Reading a nanobody against the cell division protein ZapA

How does a small protein hold on to a surface that is greasy and charged at once? The target is ZapA from an unclassified betaproteobacterium, a partner of the division protein FtsZ. The site considered here is mostly helical, with leucine, methionine and alanine side chains lying among glutamates and an aspartate. Greasy side chains gain by being covered, while acidic ones lose water when covered and want a partner in return. A binder has to satisfy both demands in the same small area.

The binder is a nanobody, a single antibody domain that makes contact mainly through three loops, CDR1, CDR2 and CDR3. Each round changes one or more residues in the best design so far, the parent. All structures here are models, and whether a mutation helps or hurts binding is a computed prediction that no experiment has checked. Residues are numbered straight along each chain, not by an antibody scheme.

The target sequence: MGVRFKVVIGEQVYAIEVPEELLREAAEFHAKLDRDMDRGWQMGRQFVDRPDPLQRCQVVADKLLTSIIHDNQATAMLMAGYIAQRMPGAIGVDIDTSGEMQNTELLYA
The starting nanobody: QVQLVESGGALVQPGGSLRLSCAASGFKSNPAYMRWYRQAPGKEREWVAGMFSILDSRSYEDSVKGRFTISRDDARNTVYLQMNSLKPEDTAVYYCNVLRWRSYWGQGTQVTVSS

Backbone model:
């Protein structure tokens, strides 16, 4: 069945279906995202040496925002899948659009 | 206007083969996830196979694994389902599905495997 992940961008609400089989297929891709972030990440004006799980989801949420803006559904599914898998209590994300990605919040039931 | 048109459904004998096609049009960009579903009389629609193009991955429902192959022709914007070793329980209406922010469905094509 999979996960139906809510994405809030300003006043717009998107629902991204992430099929369960796709989550299995994407496991190595998600692991590579973690390896990339293990080296540190520039989060807005702050360089974060090793982002914690929430910060990683904020980085991925920024990629999710970009993918939605560019109508890149494949990347959007991969990014939503990452957040759903790494933060299993979350049902969605409210993505910051002001350039301060650490303002991005996960949504819970 | 998004349009999915399935074709290739037919009556075949058990053990036979059939190739279904799904021509997709009206999408602004290539669909990321294309799937085949089927619905037998009196049953719920069930997922059969999926293809996630960005990862070049293909996945199958257990009962069709090794018998069915999903593939894609990007030049024709068409997805295929090659069905080999058909069994009576494969009898169903087969639907193409594209997941592009929401699900889009074709009208279906009937596959009948006579016992």
């Amino acid at each position: 069945m999979g996960v139906r992940f809510k994405v809030v961008i300003g006043e717009q609400v998107y629902a991204i279906e992430v099929p369960e089989e796709l989550l299995r297929e994407a496991a190595e891709f998600h692991a590579k995202l973690d390896r990339d972030m293990d080296r540190g990440w520039q989060m807005g004006r702050q360089f974060v040496d090793r982002p914690d799980p929430l910060q990683r989801c904020q980085v991925v949420a920024d990629k999710l925002l970009t993918s939605i803006i560019h109508d890149n559904q494949a990347t959007a599914m991969l990014m939503a899948g990452y957040i759903a898998q790494r933060m299993p209590g979350a049902i969605g994300v409210d993505i910051d659009t002001s350039g301060e990605m650490q303002n991005t919040e996960l949504l819970y039931a | 206007q998004v349009q999915l048109v399935e074709s290739g459904g037919a009556l075949v004998q058990p053990g036979g083969s059939l190739r279904l096609s799904c021509a997709a049009s009206g999408f602004k960009s290539n669909p990321a996830y294309m799937r085949w579903y089927r619905q037998a009389p009196g049953k719920e629609r069930e997922w059969v196979a999926g293809m996630f193009s960005i990862l070049d991955s293909r996945s199958y429902e257990d009962s069709v694994k090794g018998r069915f192959t999903i593939s894609r022709d990007d030049a024709r914007n068409t997805v295929y389902l090659q069905m080999n070793s058909l069994k009576p329980e494969d009898t169903a209406v087969y639907y193409c599905n594209v997941l592009r922010w929401r699900s889009y469905w074709g009208q279906g094509t009937q596959v009948t495997v006579s016992s």

What happens if a greasy CDR2 side chain gains a ring and a hydroxyl, as in L55Y? The mutant is a poorer predicted binder, and the parent stays. Neither version is placed reliably on the target, so there are no trustworthy contacts to explain the result. Tyrosine is larger and more polar than leucine, which may suit this position less well.

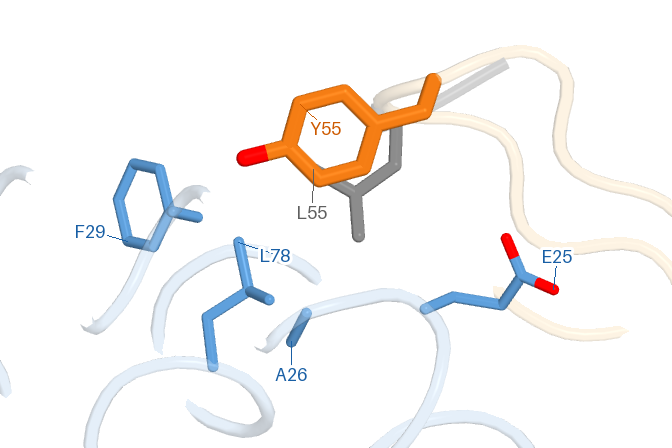
L55Y is shown with the old side chain in gray, the new one in orange and target residues E25, A26, F29 and L78 in blue. Throughout, dashed lines are the polar contacts of just the one model drawn; a bond that most other predictions lack is treated as absent in the text.

Now take CDR3, where an arginine and a tryptophan sit side by side. What do R100N/W101S do, trading a charge and a large ring for two small polar groups? The pair makes a poorer predicted binder, so the parent is kept. The modelled placement is again too uncertain to name contacts, and the two changes cannot be separated. Losing the broad tryptophan surface is one possible reason.

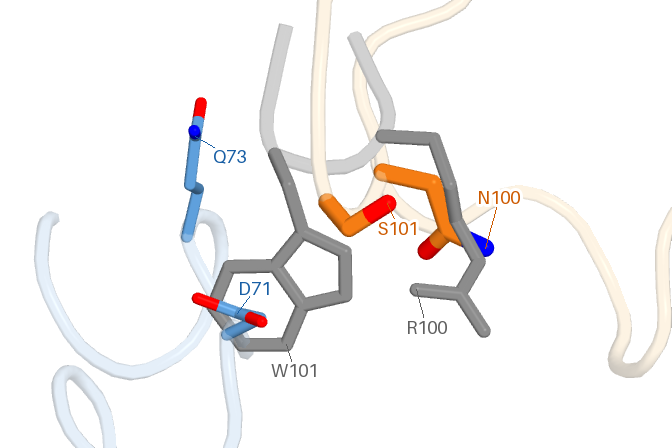
R100N and W101S are shown near target residues D71 and Q73, with the old binder laid onto the new pose.

Does a slightly longer polar side chain help in CDR2? S57N tests this by replacing a hydroxyl with an amide. It too is a poorer predicted binder than the parent, which goes forward unchanged. Without a dependable pose before or after, the cause stays open.

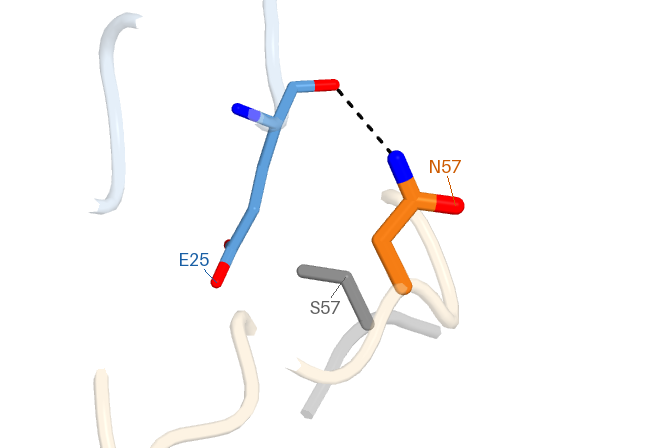
S57N is shown beside target residue E25.

R35, at the end of CDR1, carries a full positive charge. Would the smaller, more weakly basic histidine of R35H serve as well? The prediction says no: this is a poorer binder, and R35 remains in the parent. On an acidic surface a weaker positive charge could matter, but no reliable contact shows that it does.

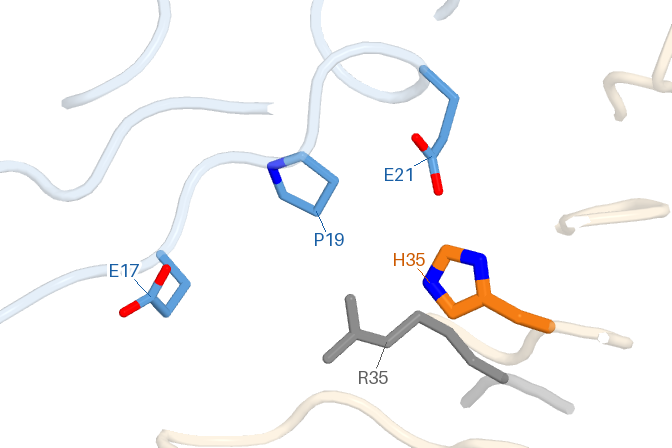
R35H is shown with target residues E17, P19 and E21.

Suppose three CDR2 residues change while their character is largely kept: F52I/I54L/R58K. Is like-for-like good enough? Together they give a poorer predicted binder, and the parent stands. F52I removes an aromatic ring, the largest change in shape of the three, but the uncertain pose cannot show whether that is what counts.

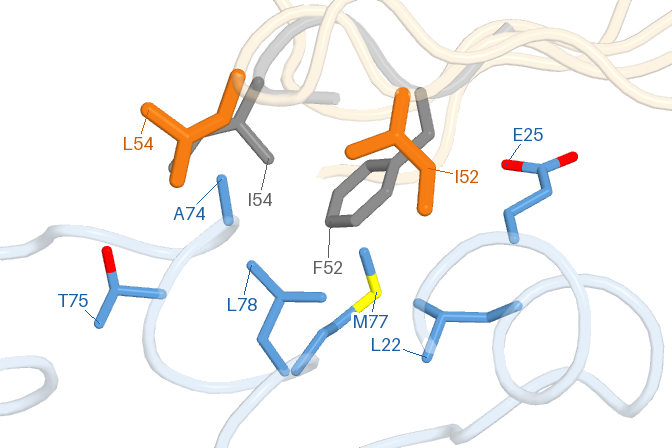
F52I and I54L are shown among target residues L22, E25, A74, T75, M77 and L78.

What if polarity is pushed further, with R58N in CDR2 and L99S/W101N in CDR3? This round is roughly level with the parent as a predicted binder, so nothing is carried forward. Since the parent itself has no settled placement on the target, a tie says little about what L99 or W101 could do in a well-placed binder.

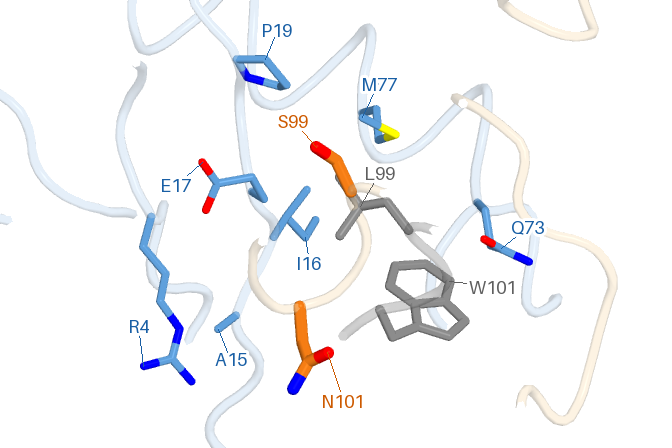
L99S and W101N are shown with target residues R4, A15, I16, E17, P19, Q73 and M77.

Proline stiffens a chain and glycine loosens it. What do N30P in CDR1 and R100G in CDR3 do together? They make a far better predicted binder, and both become part of the new parent. Yet the new side chains do little themselves: P30 has no lasting contact, and G100 only grazes the target's Q73 and M77. The gain may therefore come from loop shape or from removing the bulky, charged R100, and the round cannot say which mutation matters more.

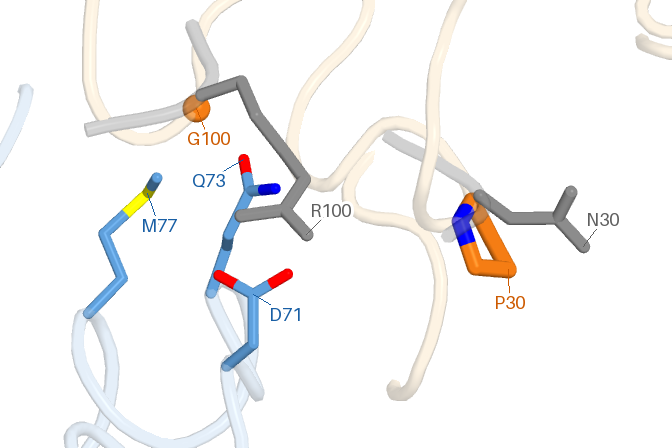
N30P and R100G are shown near target residues D71, Q73 and M77.

G50, in CDR2, has no side chain to offer and just touches the target's E25. What does a long positive one do there, in G50R? It is a better predicted binder and becomes the parent. R50 forms a salt bridge with E25 and lies against E21, though it also comes near R24, another positive charge. The likeliest reason is that the attraction to the glutamates outweighs that repulsion.

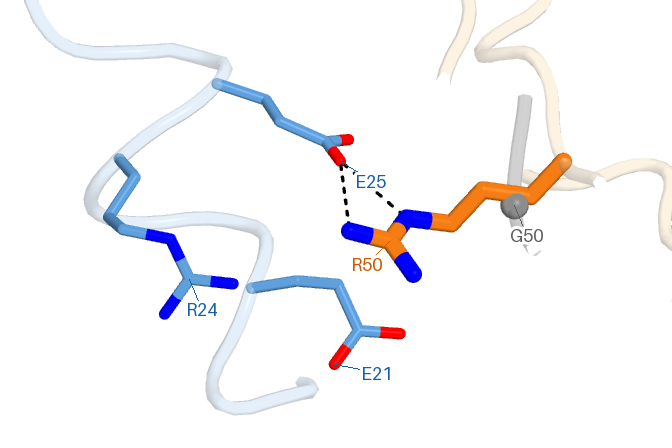
G50R is shown with target residues E21, R24 and E25.

Can CDR1 take more bulk? K28H/P31H/A32L brings in two histidines and enlarges an alanine. The result is a poorer predicted binder, and the parent holds. A32 had rested against A74 and M77 while its backbone hydrogen-bonded to Q73; L32 keeps no lasting contact. Y33 next door also loses its hydrogen bond to E25. Leucine may be too large for the space alanine filled, though the histidines share the blame.

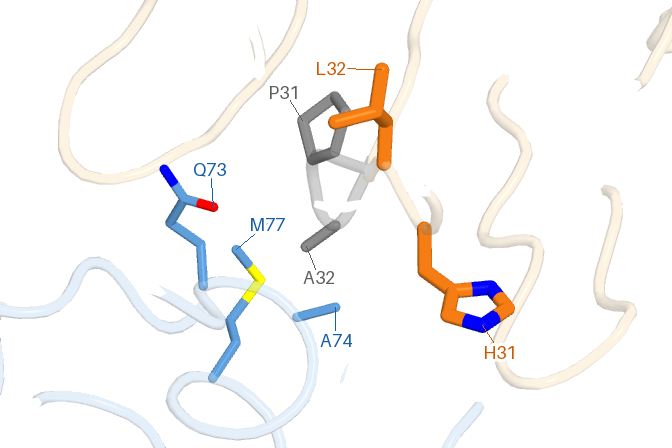
P31H and A32L are shown with target residues Q73, A74 and M77.

What about M34Y in CDR1 with I54L/S59H in CDR2? This trio is a better predicted binder, and all three mutations enter the parent. Residue 34 touches nothing on the target in either form. L54 keeps its contact with A74 but exchanges L78 for T75, while H59 lies against E25, where S59 had made a hydrogen bond. Histidine's larger surface may help beside E25, but the three effects cannot be told apart.

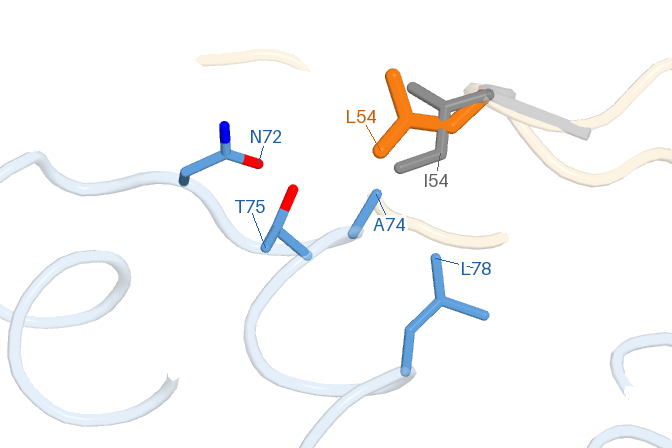
I54L is shown with target residues N72, A74, T75 and L78.

With so many acids nearby, why not add more positive charge? S57K/L99K/W101R does so in CDR2 and CDR3. It is a far poorer predicted binder, and the parent is unchanged. The new charges do find partners: K99 pairs with E17 and R101 with D71. But K99 no longer covers P19, and R101 gives up the tryptophan's contacts with I16, I68, N72 and A76. The lost greasy cover probably costs more than the salt bridges return.

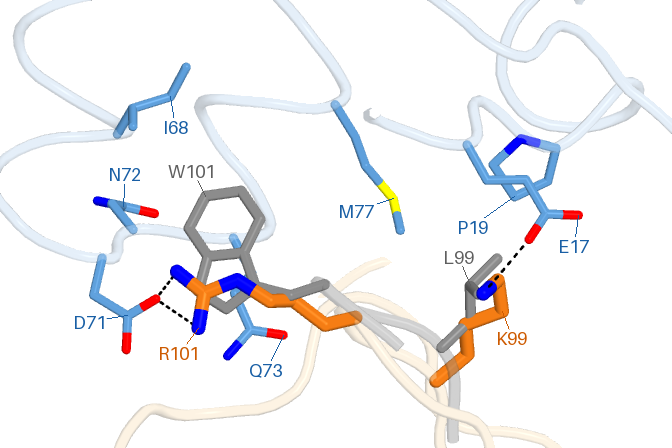
L99K and W101R are shown with target residues E17, P19, I68, D71, N72, Q73 and M77.

S29 in CDR1 is small, and its hydroxyl bonds to D71 and Q73. What follows from S29R/H59S/L99I, which puts a large charge there, undoes the histidine and reshapes a CDR3 leucine? The combination is a far poorer predicted binder and is dropped. R29 still bonds to the backbone of D71 but loses Q73, and S59 only brushes E25. I99 touches the same residues as L99, so the contacts point more towards the other two positions, without settling it.

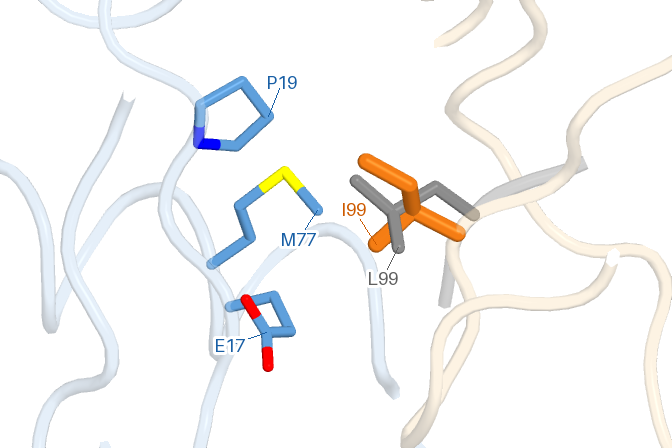
L99I is shown with target residues E17, P19 and M77.

Would a gentler change at S29 be tolerated? S29T keeps the hydroxyl and adds a methyl, alongside P30A and R50G. This is a poorer predicted binder, and the parent remains. T29 keeps most of the hydrogen bonding to D71 and Q73. A30 loses its backbone bond to Q73, and G50 leaves the target altogether, giving up the salt bridge with E25. That lost charge pair is a plausible cause, but not an isolated one.

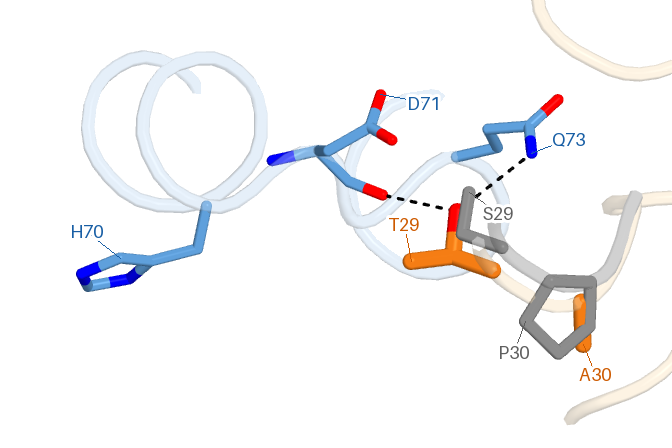
S29T and P30A are shown with target residues H70, D71 and Q73.

And if the hydroxyl goes entirely? S29L/R50G/L99I puts a greasy side chain at 29, again empties position 50 and brings back isoleucine at 99. It is a far poorer predicted binder, and the parent stays. L29 lies against D71 without any of the serine's hydrogen bonds, and the R50 salt bridge is gone. R35 gains one with E17, which evidently does not make up the difference. A greasy group beside an aspartate is a poor chemical match, which may contribute.

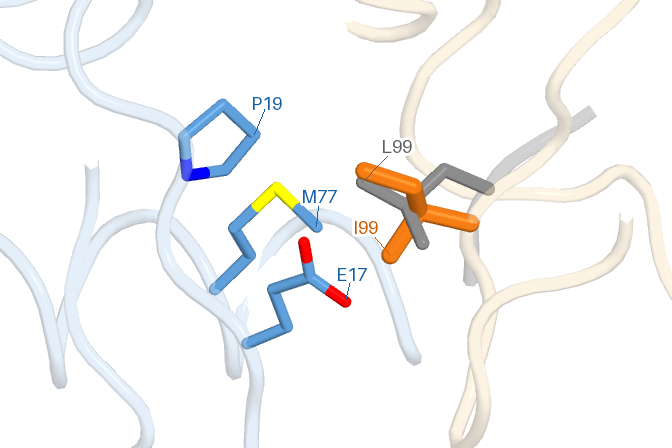
L99I is shown with target residues E17, P19 and M77 in this second combination.

Y33 in CDR1 does two jobs, covering P19, L22 and M77 while hydrogen-bonding to E25. Can a small greasy residue replace it, in S29V/Y33V? The double mutant is a far poorer predicted binder, and neither mutation is kept. V33 reaches only M77, and V29 barely meets D71, N72 and Q73. Valine has neither the ring nor the hydroxyl of tyrosine, so both jobs suffer, though S29V may share the cost.

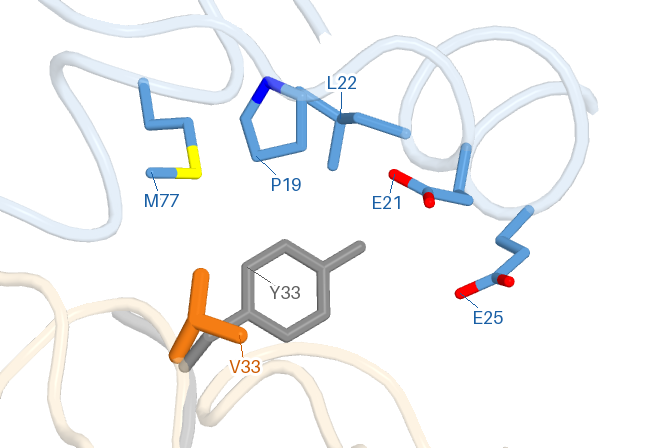
Y33V is shown with target residues P19, E21, L22, E25 and M77.

Finally, R50 on its own: is a short polar side chain enough, as in R50S? No, this is a far poorer predicted binder, and the parent keeps its arginine. S50 just reaches E21, and the salt bridge with E25 disappears. S57 and H59 each gain a hydrogen bond to E25, but these seem not to replace the full charge.

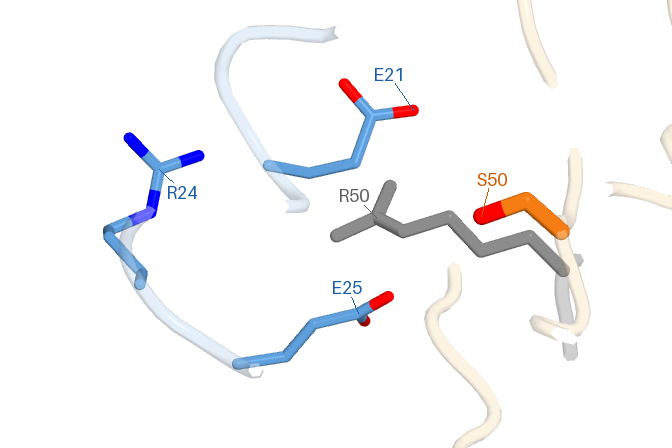
R50S is shown with target residues E21, R24 and E25.

The best design is therefore the parent formed by M34Y/I54L/S59H, which also carries N30P, R100G and G50R. It is a far better predicted binder than the start, with a confidently modelled interface.

The best nanobody: QVQLVESGGALVQPGGSLRLSCAASGFKSPPAYYRWYRQAPGKEREWVARMFSLLDSRHYEDSVKGRFTISRDDARNTVYLQMNSLKPEDTAVYYCNVLGWRSYWGQGTQVTVSS

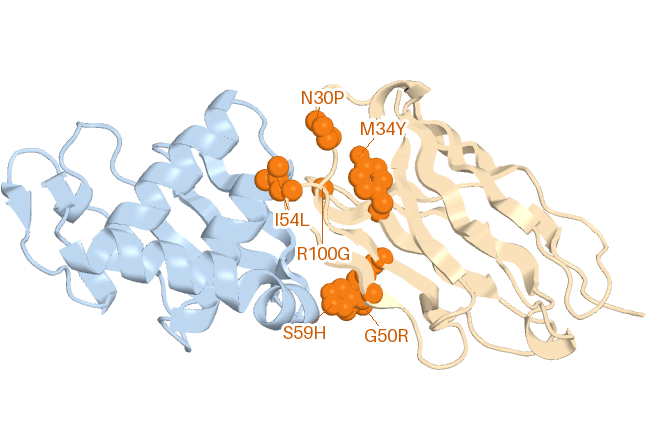
The whole complex is shown with the target in pale blue, the binder in pale orange and the side chains that differ from the start as orange spheres.

So what does this target want? The predictions most clearly favor a long positive side chain at position 50, facing E21 and E25: G50R helps alone and R50S hurts alone. Elsewhere the evidence comes from combined mutations and is softer. In CDR3, the models favor a greasy L99 over E17, P19 and M77, and a broad aromatic W101 across I16, I68 and A76 that also bonds to D71. Putting positive charge at both looks unwise. In CDR1, they favor a small hydroxyl side chain at 29 for D71 and Q73, a small A32 against A74 and M77, and a tyrosine at 33 that covers grease and bonds to E25. In CDR2, F52, L54 and L55 cover the greasy patch around L22, A26, F29, A74 and L78, with H59 beside E25. The general advice is to match the acids with a well-placed charge or hydrogen bond, keep the greasy patches covered, and avoid giving up that cover just to gain another salt bridge.